# Questions at the folate enzyme's surface: edits to a helical minibinder

The surface this binder covers is a mixed one: a flexible loop, the start of the helix that follows it, and a second helix running into another loop. Greasy side chains sit beside charged ones, and stretches of backbone are open to hydrogen bonding. It belongs to a bacterial dihydrofolate reductase, the enzyme that regenerates tetrahydrofolate for the cell.

Everything said here about structure or binding was computed by a model; nothing was measured in a laboratory.

The target's sequence: MILSHIAAMAKNRVIGKDNKLPWHLPEDLRFFKKMTDGRIMIMGRKTFESLPGHLPNRHHIIVSRSHFVADEGDVDFVSSIDEALKLAEELIADPSEEVFIVGGGEIYKQTLDKVDRIYLTVIDQEVEGDAKYPEFDESRFILEKDEGRPGPPPFAFRTYVRK

The 83-residue starting binder: EKEYNRKEIREVFDRALEKFGDALTPKEQKDYKRYRDKVVKDESTMSAQMIKAQIAYAFDWLNLEADIEKLEEYLDKVLKELQ

Structure prediction before any mutation:
């Protein structure tokens, strides 16, 4: 299993405020949809509840301490990150398949030491917010891509691959 | 810069759905209304820029990508009328 983070953050690392994105960036959303299409997405319950709806052609694994049985076949609830990773490994047909961690900040923080790739959109503005993408030792990764976009606001698609 | 109250935030969401909602399936319209209700519940006021961002994000997420520029132009008009 290739484990990846996919996130968008402000210059000050904010990824959200009050369970909302403080921006709308169509190019980033298209990138997110393209990368996750046909893949497993792992997320916390707050992130899942913040989405306008399910994305088609994805499997959603939701980390929540409270059990909730979804009435839909594209969603599974698990009680821990370790259970989420184990279930994802069982569901993939090929060990080279990419599985995505899509937030929130606590889930990113707890999976950071396990991640093989980080897809990080960095937005060139500072915003106020209560959820952040964790700081990480960038020297442990190769910066494979750093693709700037004019915006507005200006932003960059960065791809980090673990050494 | 004007801060919009809950009634005004809901009105902007509803007018966006009225104008552009025909491109959404019934399920997508239900999901949009659920998202609107969440945003309105969580905020006492929002700026014009933030309201536009939340509505455009919701439509773009629900697969109305082709009309985002027209949506944002319409939202500018609606927000100005509510000023």
């Amino acid at each position: 299993m290739i484990l990846s983070h996919i996130a968008a953050m402000a210059k000050n690392r904010v990824i959200g405020k009050d369970n909302k994105l403080p921006w709308h960036l169509p190019e980033d959303l298209r990138f997110f949809k393209k990368m996750t299409d046909g893949r497993i997405m792992i997320m916390g319950r707050k992130t899942f509840e913040s989405l306008p709806g399910h994305l088609p052609n994805r499997h959603h694994i939701i980390v929540s301490r409270s059990h909730f049985v979804a009435d839909e076949g594209d969603v599974d609830f698990v009680s821990s990150i370790d259970e989420a990773l184990k279930l994802a490994e069982e569901l993939i047909a090929d060990p080279s398949e990419e599985v995505f961690i899509v937030g929130g900040g606590e889930i990113y923080k707890q999976t950071l030491d396990k991640v093989d790739r980080i897809y990080l959109t960095v937005i060139d503005q500072e915003v106020e917010g209560d959820a952040k993408y964790p700081e990480f030792d960038e020297s442990r990764f190769i910066l494979e891509k750093d693709e700037g976009r004019p915006g507005p606001p200006p932003f960059a698609f960065r791809t980090y691959v673990r050494k | 810069e004007k801060e919009y109250n809950r009634k005004e935030i809901r009105e902007v969401f509803d007018r966006a759905l009225e104008k552009f909602g025909d491109a959404l399936t019934p399920k997508e319209q239900k999901d949009y209304k659920r998202y609107r209700d969440k945003v309105v519940k969580d905020e006492s006021t929002m700026s014009a820029q933030m309201i536009k961002a939340q509505i455009a994000y919701a439509f773009d997420w629900l697969n109305l990508e082709a009309d985002i520029e027209k949506l944002e132009e319409y939202l500018d008009k609606v927000l100005k009328e509510l000023q």

On the target, the first loop offers K20, L21, P22, W23 and H24, the helix after it L29, F32 and K33, and the second loop L51, P52, G53 and L55. The binder meets them mainly with its third helix. There W61 lies among L29, F32, L51, P52 and L55, Y57 touches L21, H24 and P52, and D60 hydrogen-bonds to H24. Helix 2 adds Y35 against P52, and E43, in the loop after it, forms a salt bridge with K20.

Each candidate below is compared with the incumbent, the best design so far, and replaces it only if predicted to bind better.

## A53R + E65R

Is binding to the target preserved in the A53R + E65R variant?

Prediction: Yes, essentially preserved, so the incumbent stays. A53, on helix 3, rests against the target's W23. R53 instead reaches the backbone of P22 with a side-chain hydrogen bond. Position 65, in a loop, has no steady contact with the target before or after. One modest contact is exchanged for another, which may be why little changes.

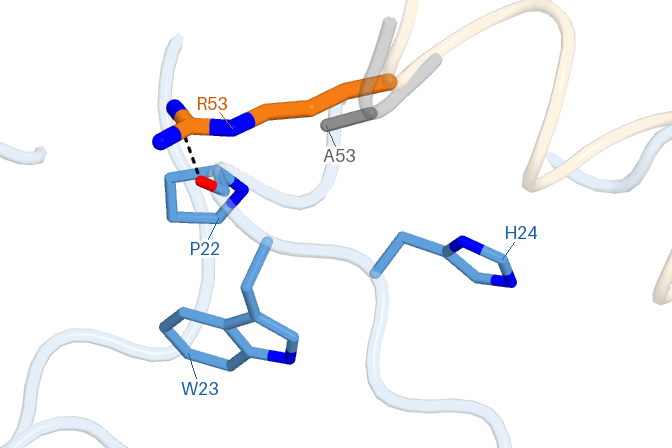
A53R beside the target's P22, W23 and H24, with the old side chain in gray, the new one in orange and the target's residues in blue. The close-ups each come from a single predicted structure, whose polar contacts are dashed; the text follows the consensus of the predictions, so the two can differ.

## D60H + W61T

Is the D60H + W61T variant a weaker or stronger partner for the target?

Prediction: Apparently neither, and the incumbent is kept. D60 hydrogen-bonds to the target's H24 and touches L29; H60 bonds to the backbone of L29 and leans on R30 and K33. W61 gives up far more: T61 keeps only P52 and L55, losing its hydrogen bonds to K33 and to the backbone of G53. Nearby, the binder's K52 and A53 pick up H24 while A56 and Y57 let it go. The contacts alone do not explain why so large a loss costs nothing.

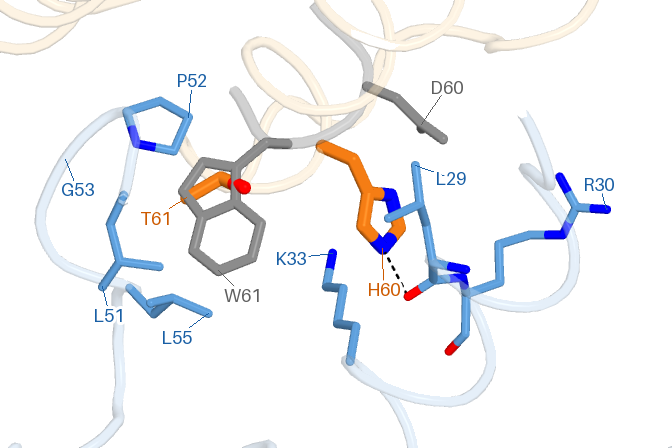
W61T and D60H, shown with the target's L29, R30, K33, L51, P52, G53 and L55.

## M50Q + A56L

If you have time, could you check for me whether M50Q + A56L gives the target a stronger partner than the incumbent?

Prediction: Yes, a stronger partner, and this candidate becomes the incumbent. Both edits are on helix 3, and both residues keep their neighbors: position 50 stays on the target's P22 and position 56 on H24. A53 gains P22, while Y57 loses L21 and H24. Leucine probably offers H24 more nonpolar surface than alanine does, but the two edits arrive together and the credit cannot be divided.

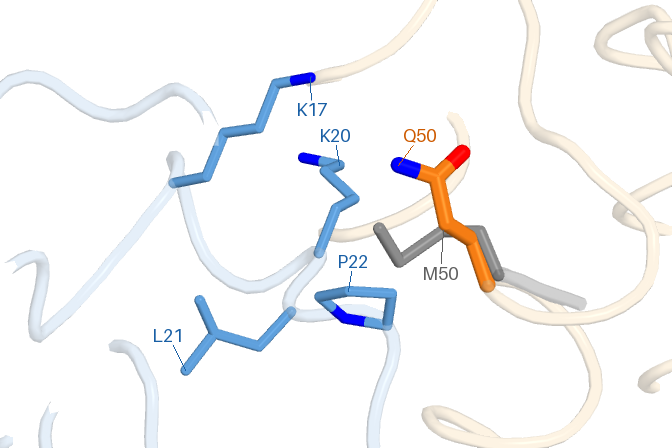
M50Q with the target's K17, K20, L21 and P22.

## W61Y

Relative to the incumbent, is the W61Y variant a tighter or a looser binder of the target?

Prediction: Neither; affinity matches the incumbent, which stays in place. Y61 loses the target's F32 but still touches L29, L51, P52 and L55, and adds G53. Its backbone hydrogen bond to K33 and its side-chain bond to the backbone of G53 both survive. Tyrosine is also aromatic with a polar group, so it can plausibly stand in for tryptophan here.

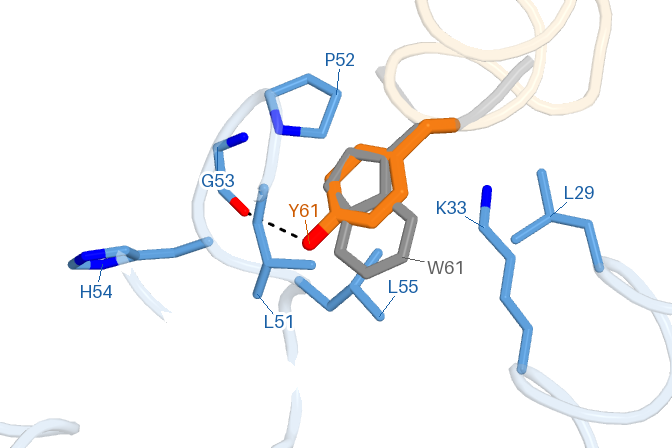
W61Y among the target's L29, K33, L51, P52, G53, H54 and L55.

## K38V + D60S

Evaluate the effect of K38V + D60S on the affinity of the binder for the target.

Prediction: Affinity decreases, and the incumbent is unchanged. K38, on helix 2, lies along the target's E49 and S50; V38 has no steady contact at all. On helix 3, D60 touches L29, and S60 loses that while keeping its backbone hydrogen bond to K33. Valine carries no charge to set against E49, which may be part of the cost, though the pair does not show which edit matters more.

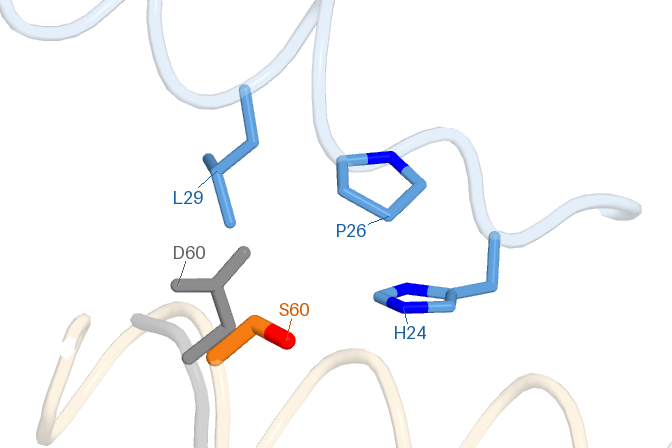
D60S near the target's H24, P26 and L29.

## A58Y

Tell me plainly whether A58Y helps or harms the binder's binding.

Prediction: Harms, and by a large margin; the incumbent holds. A58 is a small residue on helix 3 that sits against the target's P52. Y58 touches the same proline, but L62, further along the helix, loses its own contact there. The likely problem is bulk: a tyrosine may be too large for the space an alanine fills.

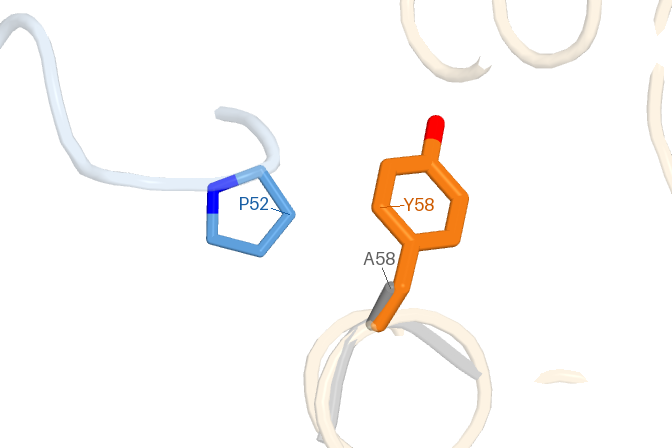
A58Y against the target's P52.

## Y35W

Is binding to the target preserved in the Y35W variant?

Prediction: No, it's reduced, so the incumbent remains. Y35, on helix 2, rests on the target's P52. W35 keeps that contact and adds S50 and L51, so on paper it touches more and still does worse. The contacts do not account for this. The larger ring system may fit less comfortably, but that is only a guess.

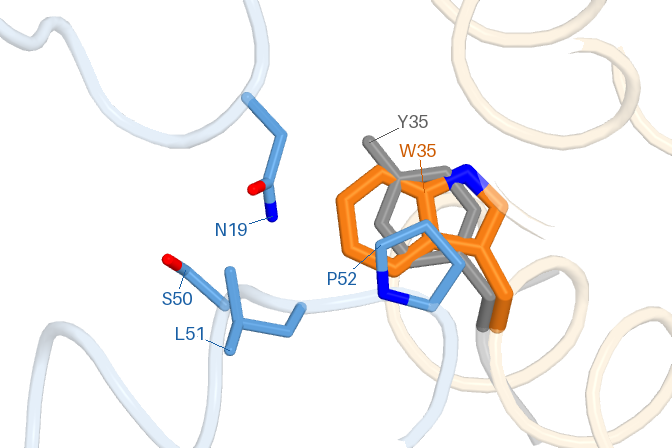
Y35W with the target's N19, S50, L51 and P52.

## Q54Y + W61A

Is the Q54Y + W61A variant a weaker or stronger partner for the target?

Prediction: Weaker, it appears, and by a wide margin; the incumbent stands. Both edits are on helix 3. Q54 uses its side chain to hydrogen-bond to the backbone of the target's N19 and L21, whereas Y54 only rests on K20. A61 keeps P52 and loses everything else W61 held. D60 gains a salt bridge with K33, evidently not enough to compensate. Losing polar bonds and a broad aromatic surface together probably hurts, but the shares are unknown.

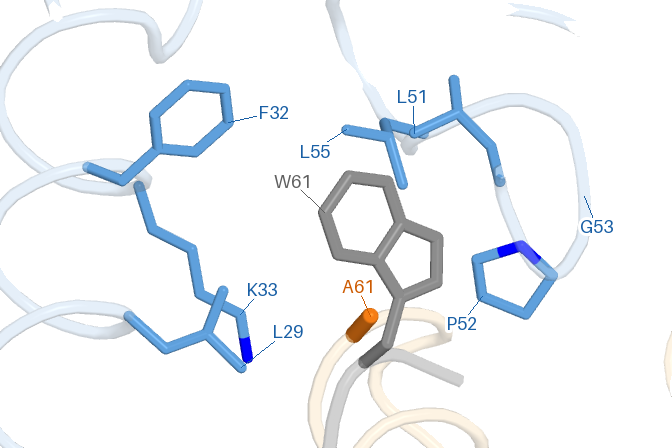
W61A with the target's L29, F32, K33, L51, P52, G53 and L55.

## D31E + L56K

If you have time, could you check for me whether D31E + L56K gives the target a stronger partner than the incumbent?

Prediction: No, a weaker one, and the incumbent carries on. D31, on helix 2, makes only marginal contact with the target's P52 and G53; the longer E31 settles on G53. On helix 3, K56 still touches H24, as L56 does. With contacts so similar, the change in character at 56, from greasy to charged, is a possible cause, but D31E is not ruled out.

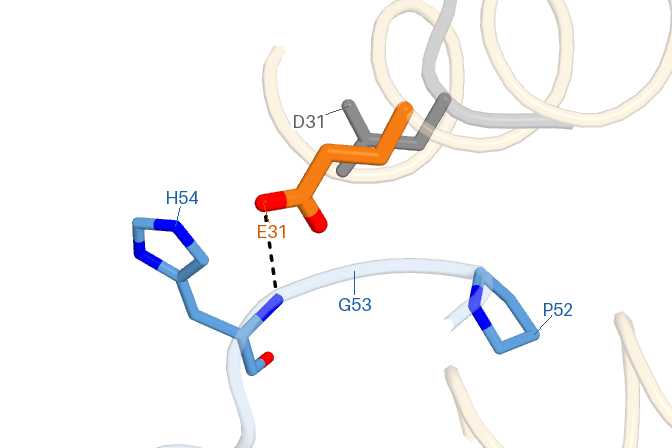
D31E near the target's P52, G53 and H54.

## Q49K + Q54N

Relative to the incumbent, is the Q49K + Q54N variant a tighter or a looser binder of the target?

Prediction: Tighter, and this candidate takes over as the incumbent. Both positions are on helix 3. Q49 merely grazes the target's P22, and K49 rests on it properly. N54 keeps the side-chain hydrogen bond to the backbone of N19 and gives up the one to L21. Y57 also regains H24. Asparagine has the same amide group as glutamine on a shorter chain, which may be why the N19 bond survives. Either edit, or both, could carry the gain.

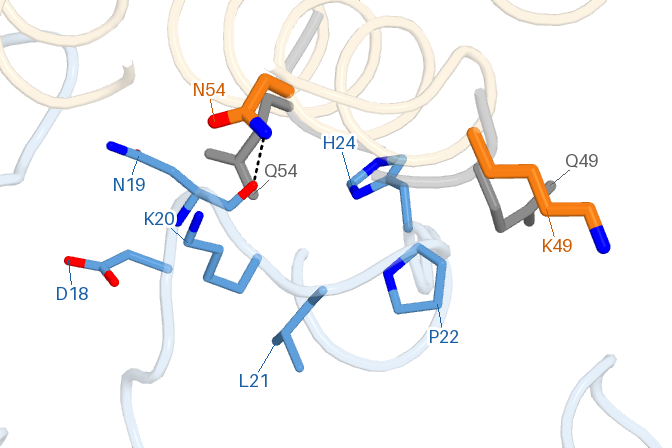
Q54N and Q49K with the target's D18, N19, K20, L21, P22 and H24.

## Q50M + L56K

Evaluate the effect of Q50M + L56K on the affinity of the binder for the target.

Prediction: Affinity decreases sharply, and the incumbent is retained. Q50 now hydrogen-bonds through its side chain to the backbone of the target's K20. M50 touches K20 and P22 but cannot make that bond, a plausible part of the loss. K56 stays on H24. Elsewhere K38 gains a salt bridge with E49, while V39 loses N19 and K49 loses P22. The two edits are not separated.

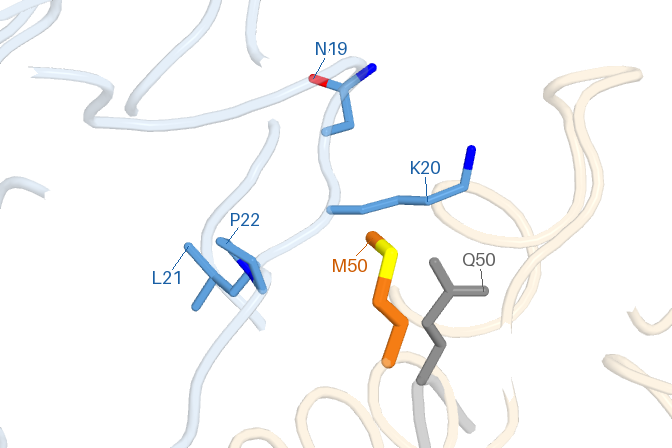
Q50M with the target's N19, K20, L21 and P22.

## L56A

Tell me plainly whether L56A helps or harms the binder's binding.

Prediction: Harms, so the incumbent keeps its leucine. This edit comes alone, so the effect belongs to position 56. A56 still touches the target's H24, but Q50 loses its hydrogen bond to the backbone of K20, A53 loses P22 and K38 loses S50. Alanine's smaller nonpolar surface probably supports this part of helix 3 less well.

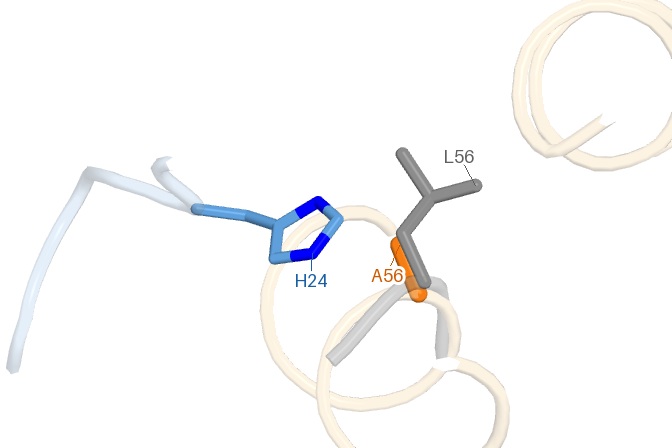
L56A beside the target's H24.

## L64D

Is binding to the target preserved in the L64D variant?

Prediction: Preserved and improved; the candidate becomes the incumbent. L64, in the loop after helix 3, lies against the target's K33. D64 forms a salt bridge with that same lysine. Opposite charges attract, and a lysine's charged end is poorly matched by leucine, so the gain makes chemical sense. No other edit shares the credit.

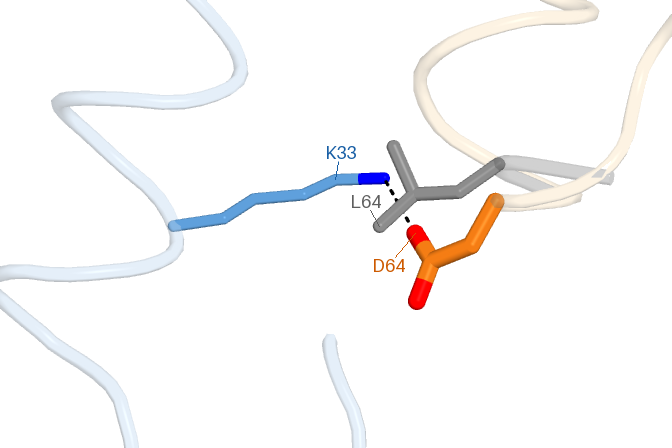
L64D facing the target's K33.

## E43S

Is the E43S variant a weaker or stronger partner for the target?

Prediction: Apparently neither, and the incumbent stays. E43, in the loop after helix 2, hydrogen-bonds to the target's N19 and lies against N19 and K20. S43 keeps the hydrogen bond and loses the rest, and D31 drops its contact with G53. The surviving bond may be what matters most here.

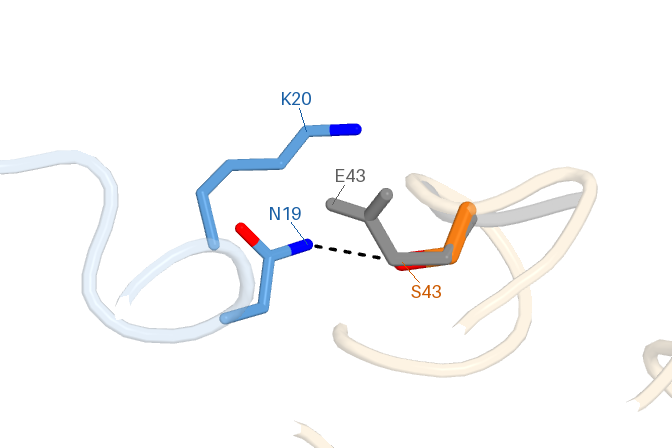
E43S with the target's N19 and K20.

## D31E + L56K, on the newer incumbent

If you have time, could you check for me whether D31E + L56K gives the target a stronger partner than the incumbent, now that the background has changed?

Prediction: No, a much weaker one, and the incumbent is kept. E31 stays on the target's G53 and K56 on H24. R34 gains side-chain hydrogen bonds to the backbone of E49 and L51, but E43 loses N19 and K49 loses P22. A charged residue in leucine's place may again be at fault. Why the drop is larger than in the earlier background is not clear from the contacts.

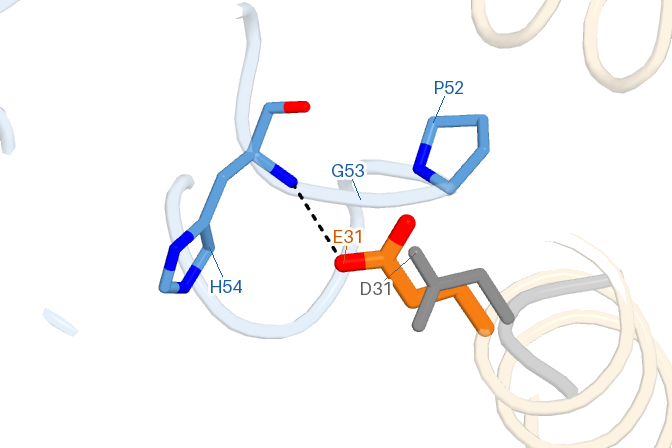
D31E with the target's P52, G53 and H54.

## The design that remains

The overall best is the incumbent formed by L64D. It carries M50Q + A56L, Q49K + Q54N and L64D, and is predicted to bind far better than the starting design, with a confidently modelled interface.

The final sequence: EKEYNRKEIREVFDRALEKFGDALTPKEQKDYKRYRDKVVKDESTMSAKQIKANILYAFDWLNDEADIEKLEEYLDKVLKELQ

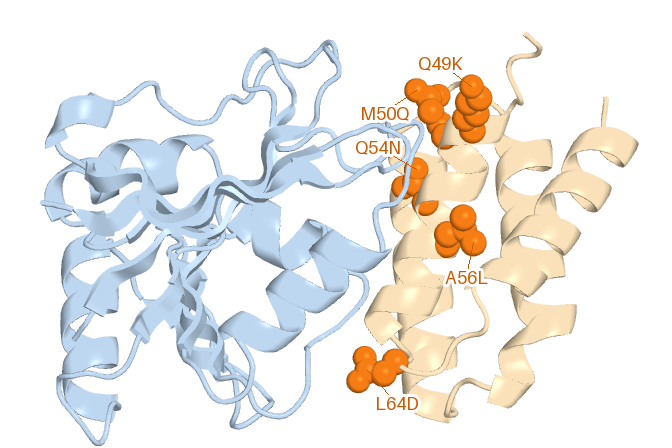
The whole final complex, with the target in pale blue, the binder in pale orange, and the side chains that differ from the start as orange spheres.

## What does this target want from a binder?

The predictions favor a third helix that pairs greasy contacts with well-placed polar ones. The clearest lessons come from single edits. Opposite the target's K33, position 64 does better with a negative charge than with leucine. Against H24, position 56 favors leucine: alanine alone is worse, and lysine does poorly each time, though always alongside another edit. Position 58, at P52, should stay small, and position 35, on the same proline, favors tyrosine over tryptophan.

Position 61 sits among L29, L51, P52 and L55, where tryptophan and tyrosine are predicted equal. Threonine is tolerated alongside D60H, while alanine appears only in a pair that fails badly, so an aromatic residue is a sensible choice rather than a proven need.

Along the target's first loop, side chains that can hydrogen-bond to exposed backbone look useful: glutamine at 50 for K20, asparagine at 54 for N19. Lysine at 49 rests on P22. All three rest on paired edits, so their separate worth is uncertain. At 43, serine serves as well as glutamate, and both bond to N19.

What to avoid is bulk against P52 at position 58, charge in place of leucine at 56, and, more tentatively, losing the lysine at 38 that lies beside E49. More contacts do not guarantee a better prediction, as Y35W shows.